The target was the bacterial ribonuclease VapC, a member of a family of toxins from toxin–antitoxin systems. The site lay mainly on helices and their adjoining loops, and the binder was a 125-residue nanobody.

Target sequence: MIVDTSAIMAILLDEPERPSFVAMLAQTTLPRISAGSWIELAAVQGRGNRDFRHALERLVTEFGLRVEPVSTEQARIGAEAYRTYGQGSGHRARLNFGDCFAYALARESAEPLLFKGDDFGHTDVRAA

Starting nanobody: QVQLQESGGGTVQPGGSLKLSCSAAPEDFKSLKSVGWFRQAPGQEREFVAGITWSLGFTYYADSVKGRFTISRDNAMNAVYLQMNSVKAEDTAVYYCAAARKSGGLMKPEGYDYWGQGTQVTVSS

Folding the sequences together gives this model.
């Protein structure tokens, strides 16, 4: 299972999706997050004047969340995804820059993606 | 070595309530990732009931117990509780407390390193 930034933020912010996302992390043997999505978590926290670094570290260790490098193949997949689904593409998915890292890892690994909201649901990625 | 001790098992009528406790020495809890409750009915495999992450206190439940059972912890008492409400005949089982020092697969028995001896819960009219 691949985890998008939006799912991690939903857990950290105690959004209505927290219980289901926690259960999915708890049942997964090796949940993974793109290094690109990891950097996006830092940017989102900084913009909100929030510091979840300690809680994020504990979440990673408690669930065994693995940060995956961005490969050259993931970069090709993510670049094509932005052209197809990105903001300004005319596509209803309207993926942003950060979304393309989670998309690329999910597609390269052929694994479902855990996310909040509708954007990825309009792509060819399987929802977790 | 973590030594877990369950208590609070017994007989309860359908629709009733029961509270289970799981305790260990304070030193045993320091490096845990999660504590969970499992149950086993005769002739069946151990199945997950509820779990709680130790540091952040996130709770997670089997679908069969959502809304009826509540897992909680008391760090001062080094204890984890399972409050069982609206119990059903299918809740009859031996209930096991389990602790995980490793991560991943926390809704499966293989995700847990240490096990208590179990406490019997019997739901009968």
């Amino acid at each position: 299972m691949i985890v998008d930034t939006s799912a991690i933020m939903a857990i950290l912010l105690d959004e209505p999706e927290r219980p289901s996302f926690v259960a999915m992390l708890a049942q997964t043997t090796l949940p993974r997050i793109s290094a690109g999505s990891w950097i996006e978590l830092a940017a989102v926290q900084g913009r909100g004047n929030r510091d979840f670094r300690h809680a994020l570290e504990r979440l990673v260790t408690e669930f065994g969340l693995r940060v995956e490098p961005v490969s050259t193949e993931q970069a090709r997949i993510g670049a094509e995804a932005y052209r197809t689904y990105g903001q300004g593409s005319g596509h209803r998915a309207r993926l942003n820059f950060g979304d393309c890292f989670a998309y690329a890892l999910a597609r390269e690994s052929a694994e479902p993606l855990l996310f909040k909201g509708d954007d990825f649901g309009h792509t060819d990625v399987r929802a977790a | 070595q973590v030594q877990l001790q369950e208590s609070g098992g017994g007989t309860v009528q359908p629709g009733g309530s029961l509270k289970l406790s799981c305790s260990a020495a304070p030193e045993d809890f320091k490096s845990l990732k999660s504590v969970g409750w499992f149950r086993q009915a005769p002739g069946q495999e151990r199945e997950f009931v509820a779990g709680i992450t130790w540091s952040l206190g996130f709770t997670y439940y089997a679908d069969s117990v959502k809304g009826r059972f509540t897992i909680s912890r008391d760090n001062a008492m080094n204890a984890v509780y399972l409050q069982m409400n609206s119990v059903k005949a299918e809740d009859t089982a031996v209930y096991y407390c389990a602790a995980a020092r490793k991560s991943g697969g926390l809704m499966k028995p293989e995700g847990y390193d240490y096990w208590g001896q179990g406490t019997q819960v019997t739901v009968s009219s």

Residues are numbered sequentially along each chain, without an antibody scheme. All structures and outcomes were computed predictions, and none was measured in a laboratory.

At the start, the nanobody's CDR2 lay against target I11, R18, V22, A23, A26 and the stretch from A55 to F63. CDR3 met mainly target A26 to T28, and K33 of CDR1 rested on target T61 and E62. Each mutant was compared with its parent, the best design up to that point.

Carrying T53S/L56Y/Y60K/G104S, the first mutant was predicted to bind far more weakly than the parent. It could not be docked reliably, so its contacts were unknown. In the parent, binder T53 hydrogen-bonded to target E62, L56 lay against target A55, R58 and L59, and Y60 covered target V22, A23 and A26. Lysine may have suited that last, nonpolar patch poorly, but no single substitution could be blamed.

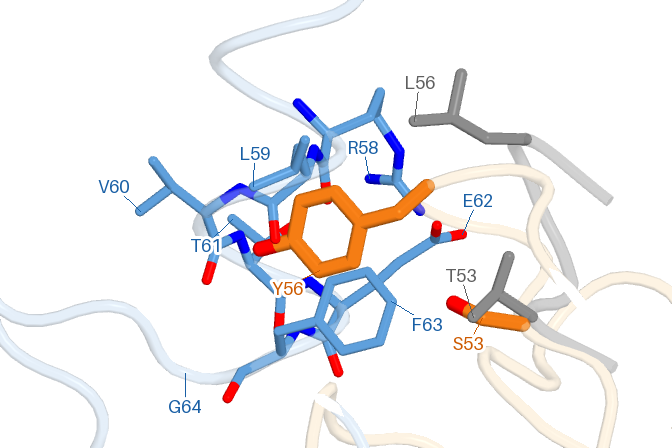
Binder L56Y and T53S, overlaid on the parent's pose beside target R58 to G64, with old side chains gray, new ones orange and target residues blue. Dashes in these pictures mark polar contacts in a single prediction; the text follows the consensus of the predictions, so the two can differ.

L106E, in CDR3, appeared highly detrimental to predicted binding and left no dependable pose. The leucine had rested on target A26, with a hydrogen bond between their backbones. Glutamate could in principle keep that bond, so the likelier problem was a negative charge beside a nonpolar surface and near target E62.

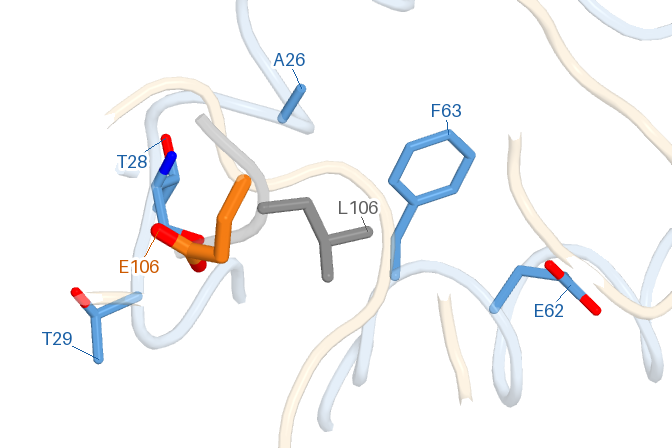
Binder L106E with target A26, T28, T29, E62 and F63.

For S55Q/T59W/Y60F/G104H, predicted affinity fell sharply, again without a well-defined complex. The mutant replaced binder S55, which had hydrogen-bonded to target R58, and removed the hydroxyl of Y60. It also put large rings at binder positions 59 and 104, which had only grazed the target. Crowding was possible, although the cause remained unresolved.

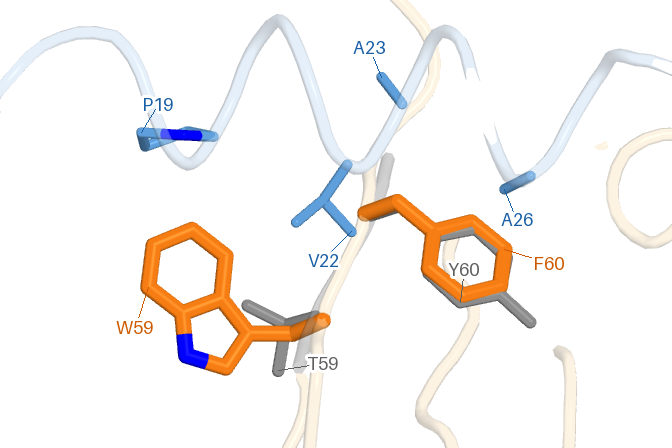
Binder Y60F and T59W with target P19, V22, A23 and A26.

In comparison to the parent, the K33R/G104D/G105V/L106M mutant showed a large loss of predicted affinity. Binder R33 gained a hydrogen bond to the backbone of target T61, and M106 kept the bond to target A26 while reaching F63. Binder V105 lost glycine's backbone bond to target T28 and leaned on T29, which D104 only brushed. The lost bond or the new acidic group may have outweighed the gains.

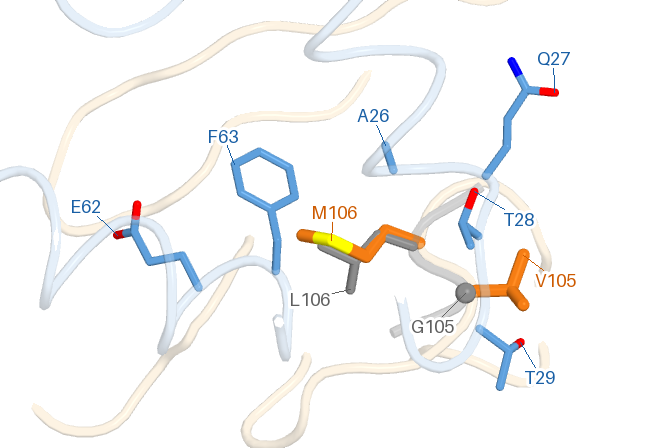
Binder L106M and G105V with target A26 to T29, E62 and F63.

Carrying G105N alone, the nanobody was predicted to bind more strongly, and it became the new parent. The backbone bond to target T28 gave way to packing on target Q27 and a hydrogen bond to its backbone, while binder S103 lost its packing on target F63. The T28 bond was thus replaceable, probably because a short amide could pair with exposed backbone while adding contact surface.

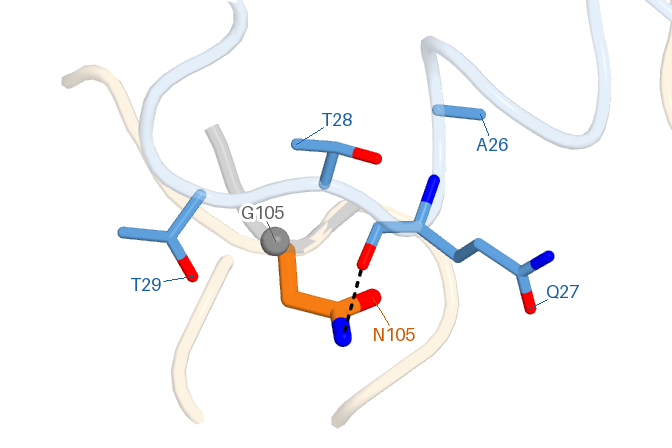
Binder G105N with target A26 to T29.

W54D/Y60E/G104D/L106F appeared severely detrimental to modelled binding, and no credible pose emerged. Binder W54 had been at the edge of target E62, Y60 on the V22, A23 and A26 patch, and G104 close to A26, T28 and T29. Carboxylates at these positions may have been repelled or poorly solvated. The effect of phenylalanine at 106 could not be separated from theirs.

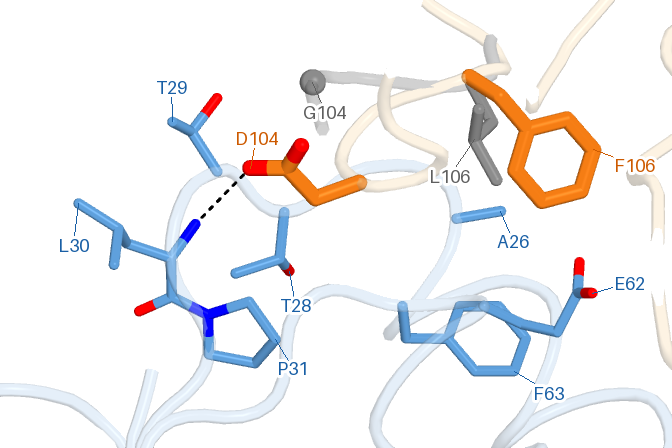
Binder G104D and L106F with target A26, T28 to P31, E62 and F63.

With S103T, predicted affinity stayed about level, and the parent was retained. The added methyl group turned a glancing contact of this CDR3 residue with target G64 into packing, which apparently contributed little.

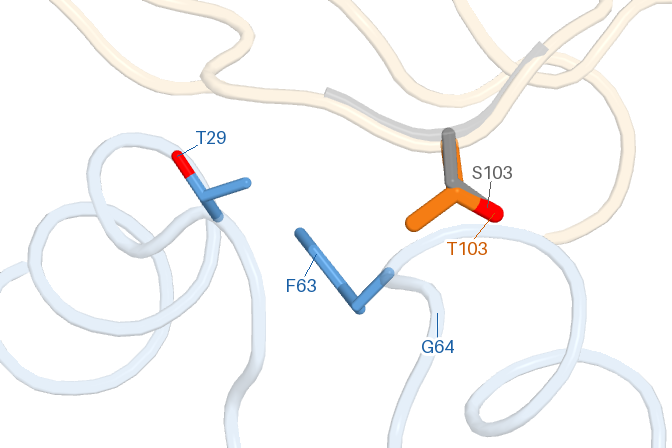
Binder S103T with target T29, F63 and G64.

Relative to the parent, the F58L mutant showed a gain in predicted affinity and was carried forward. In CDR2, leucine touched the same target residues as phenylalanine had: I11, R18, V22 and F63. The contacts therefore did not explain the gain, although a smaller, more flexible side chain may have fitted this largely hydrophobic pocket more comfortably.

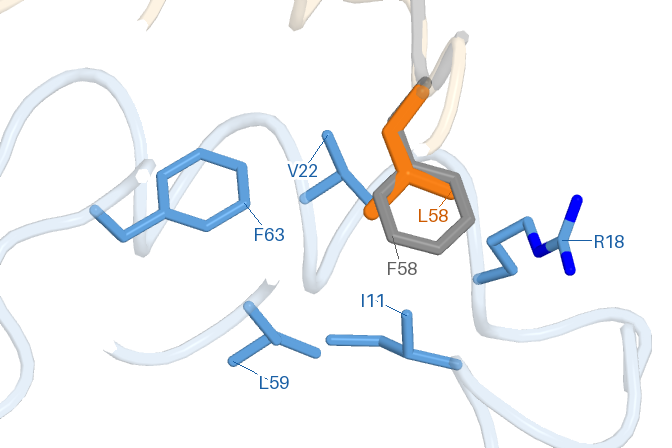
Binder F58L with target I11, R18, V22, L59 and F63.

Carrying S55H, the nanobody was predicted to bind much as its parent did, and the substitution was set aside. Serine in this parent packed on target R58 and made a backbone hydrogen bond to target E62. Histidine preserved both and added packing on E62, suggesting that the position had room for a ring but gained little from it.

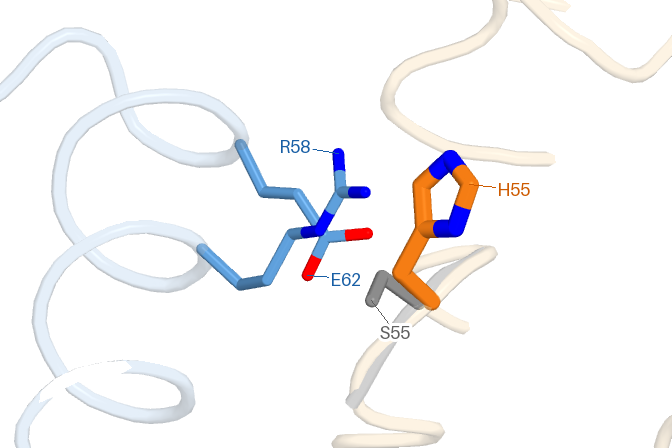
Binder S55H with target R58 and E62.

S55L/L56I/N105Y/M107T appeared very damaging to predicted binding. The altered CDR2 residues kept their backbone bonds to target E62, but I56 no longer reached target A55, and binder K33 lost its packing on E62. Binder T107 still met target A26 and Q27, and S103 regained F63. Binder Y105 moved to target T29, giving up asparagine's bond to Q27. Given the earlier G105N result, that loss was a plausible contributor.

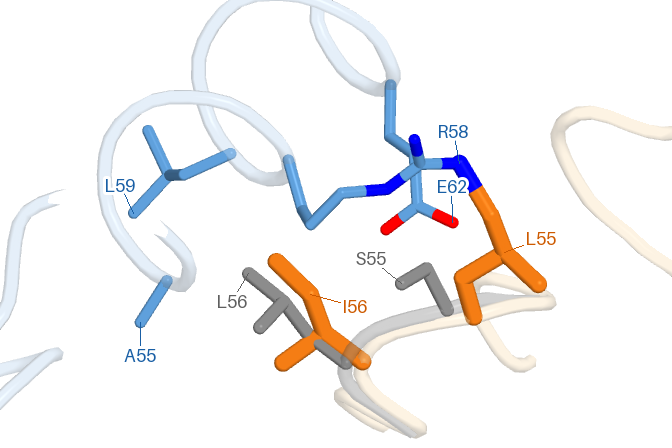
Binder L56I and S55L with target A55, R58, L59 and E62.

For Y60V, predicted affinity went down. Valine at this binder position still touched target A23 and A26 but no longer V22. It was probably too short to span the helical face that the tyrosine ring had covered.

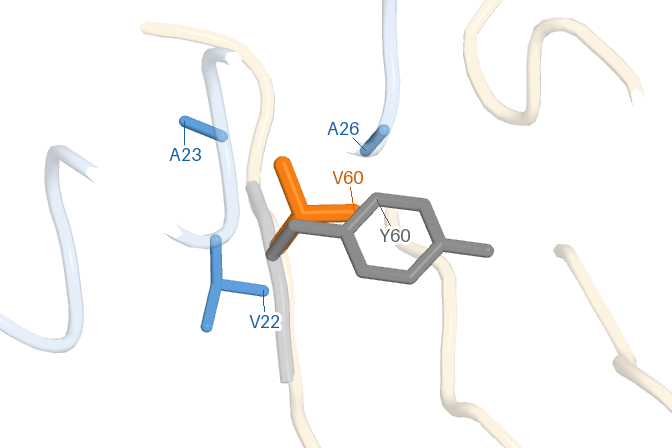
Binder Y60V with target V22, A23 and A26.

Compared with the parent, the L58P/Y60I/S103F/L106Y mutant showed a steep loss of predicted affinity and could not be placed with confidence. Proline may have distorted the binder strand that filled the pocket at target I11, V22 and F63, while isoleucine removed the neighbouring ring. Binder S103 had skirted target T29 and G64, and L106 had packed on A26 and F63, but the effects of enlarging them were unknown.

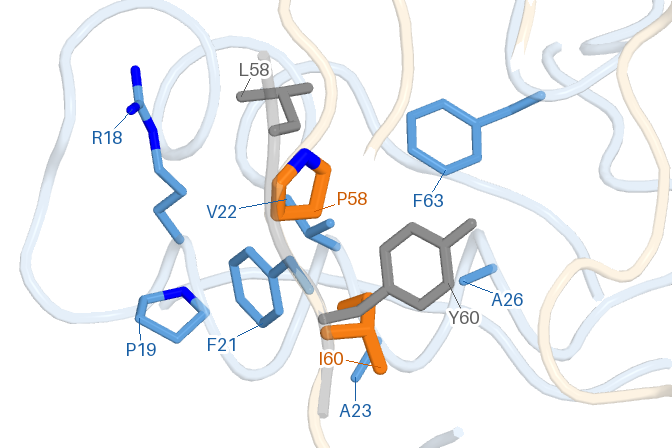
Binder L58P and Y60I, overlaid on the parent's pose, with target R18, P19, F21, V22, A23, A26 and F63.

Carrying K33Y/S55H/L58D/L106I, the nanobody was expected to bind far more weakly, and its pose was unresolved. S55H had been tolerated alone. Aspartate in the hydrophobic pocket formerly occupied by binder L58 was the most obvious suspect, despite the nearby target R18. Replacing binder K33 beside target E62, or L106 against A26 and F63, could also have mattered.

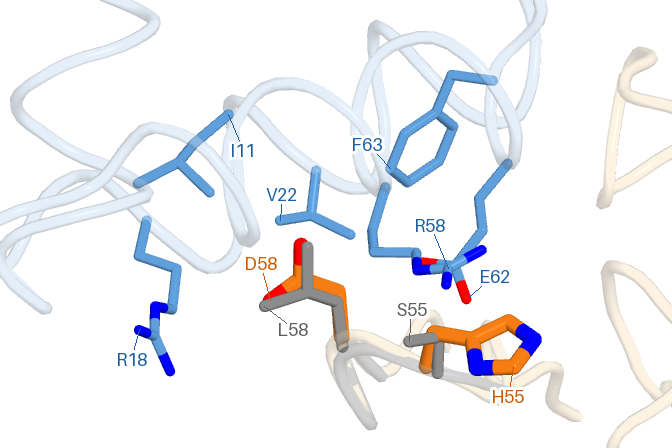
Binder L58D and S55H, overlaid on the parent's pose, with target I11, R18, V22, R58, E62 and F63.

K30R/S55H/L106Y/M107F appeared beneficial to predicted binding, and this mutant became the parent. Binder Y106 kept leucine's contacts with target A26 and F63 and added a hydrogen bond to the backbone of target E62. Binder F107 took methionine's place on target A26 and Q27, H55 kept serine's contacts, and position 30 made no lasting contact before or after. Elsewhere, binder K33 bonded to the backbone of target T61, and S103 packed on F63. Tyrosine's combination of a ring and a hydroxyl offered an attractive explanation, but it was never tested alone and had also been present in a much poorer mutant.

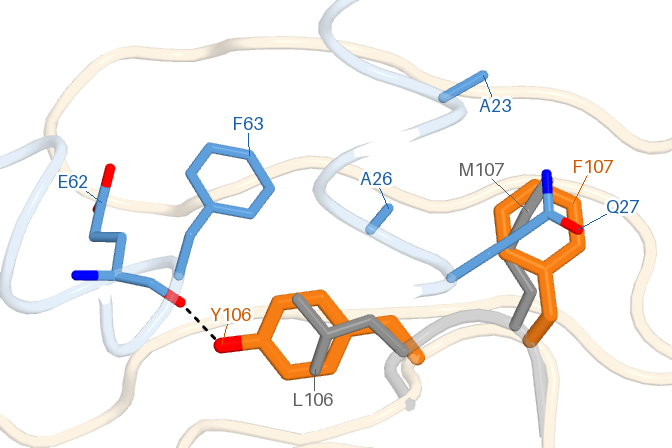
Binder L106Y and M107F with target A23, A26, Q27, E62 and F63.

With L56A, predicted affinity was essentially unchanged, and the parent was kept. Alanine lost leucine's packing on target A55, L59 and E62 but retained contact with R58 and the backbone bond to E62. Binder H55 picked up packing on E62, and binder L58 on target L59, so these neighbours may have compensated.

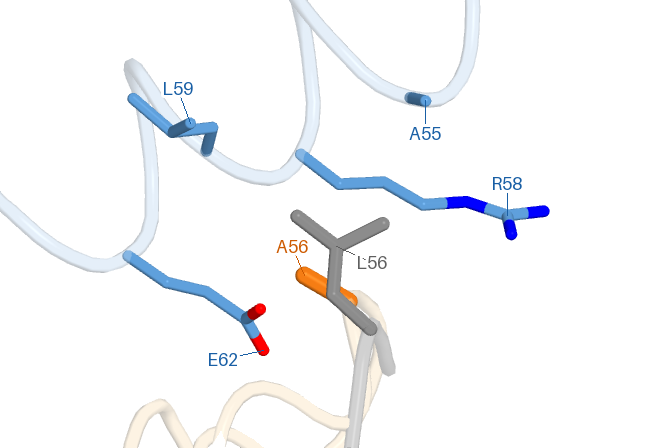
Binder L56A with target A55, R58, L59 and E62.

The best design overall carried K30R/S55H/F58L/G105N/L106Y/M107F. It had a confidently modelled interface and was predicted to bind far more strongly than the starting nanobody.

Final nanobody: QVQLQESGGGTVQPGGSLKLSCSAAPEDFRSLKSVGWFRQAPGQEREFVAGITWHLGLTYYADSVKGRFTISRDNAMNAVYLQMNSVKAEDTAVYYCAAARKSGNYFKPEGYDYWGQGTQVTVSS

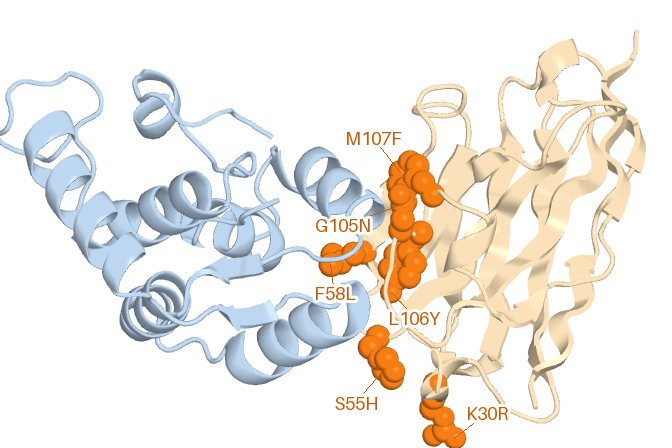
The final complex, with the target pale blue, the binder pale orange and side chains differing from the start as orange spheres.

Taken together, the predictions favored hydrophobic cover of the target helices, secured by hydrogen bonds. Leucine was preferred to phenylalanine at binder position 58, in the pocket of target I11, R18, V22 and F63, and tyrosine to valine at position 60, across V22, A23 and A26. Target E62 was held by binder T53 and the backbone of positions 54 to 56, with K33 alongside. In CDR3, the predictions favored asparagine at 105, bonded to the backbone of target Q27, and an uncharged residue at 106 against A26 and F63. Aromatic rings at 106 and 107 were supported only as part of a combination. Binder positions 55, 56 and 103 tolerated the single substitutions tried. The clearest things to avoid were glutamate at 106 and a short side chain at 60. Charges at 58 or 60, proline at 58 and any replacement of G104 were also suspect, although these appeared only alongside other substitutions.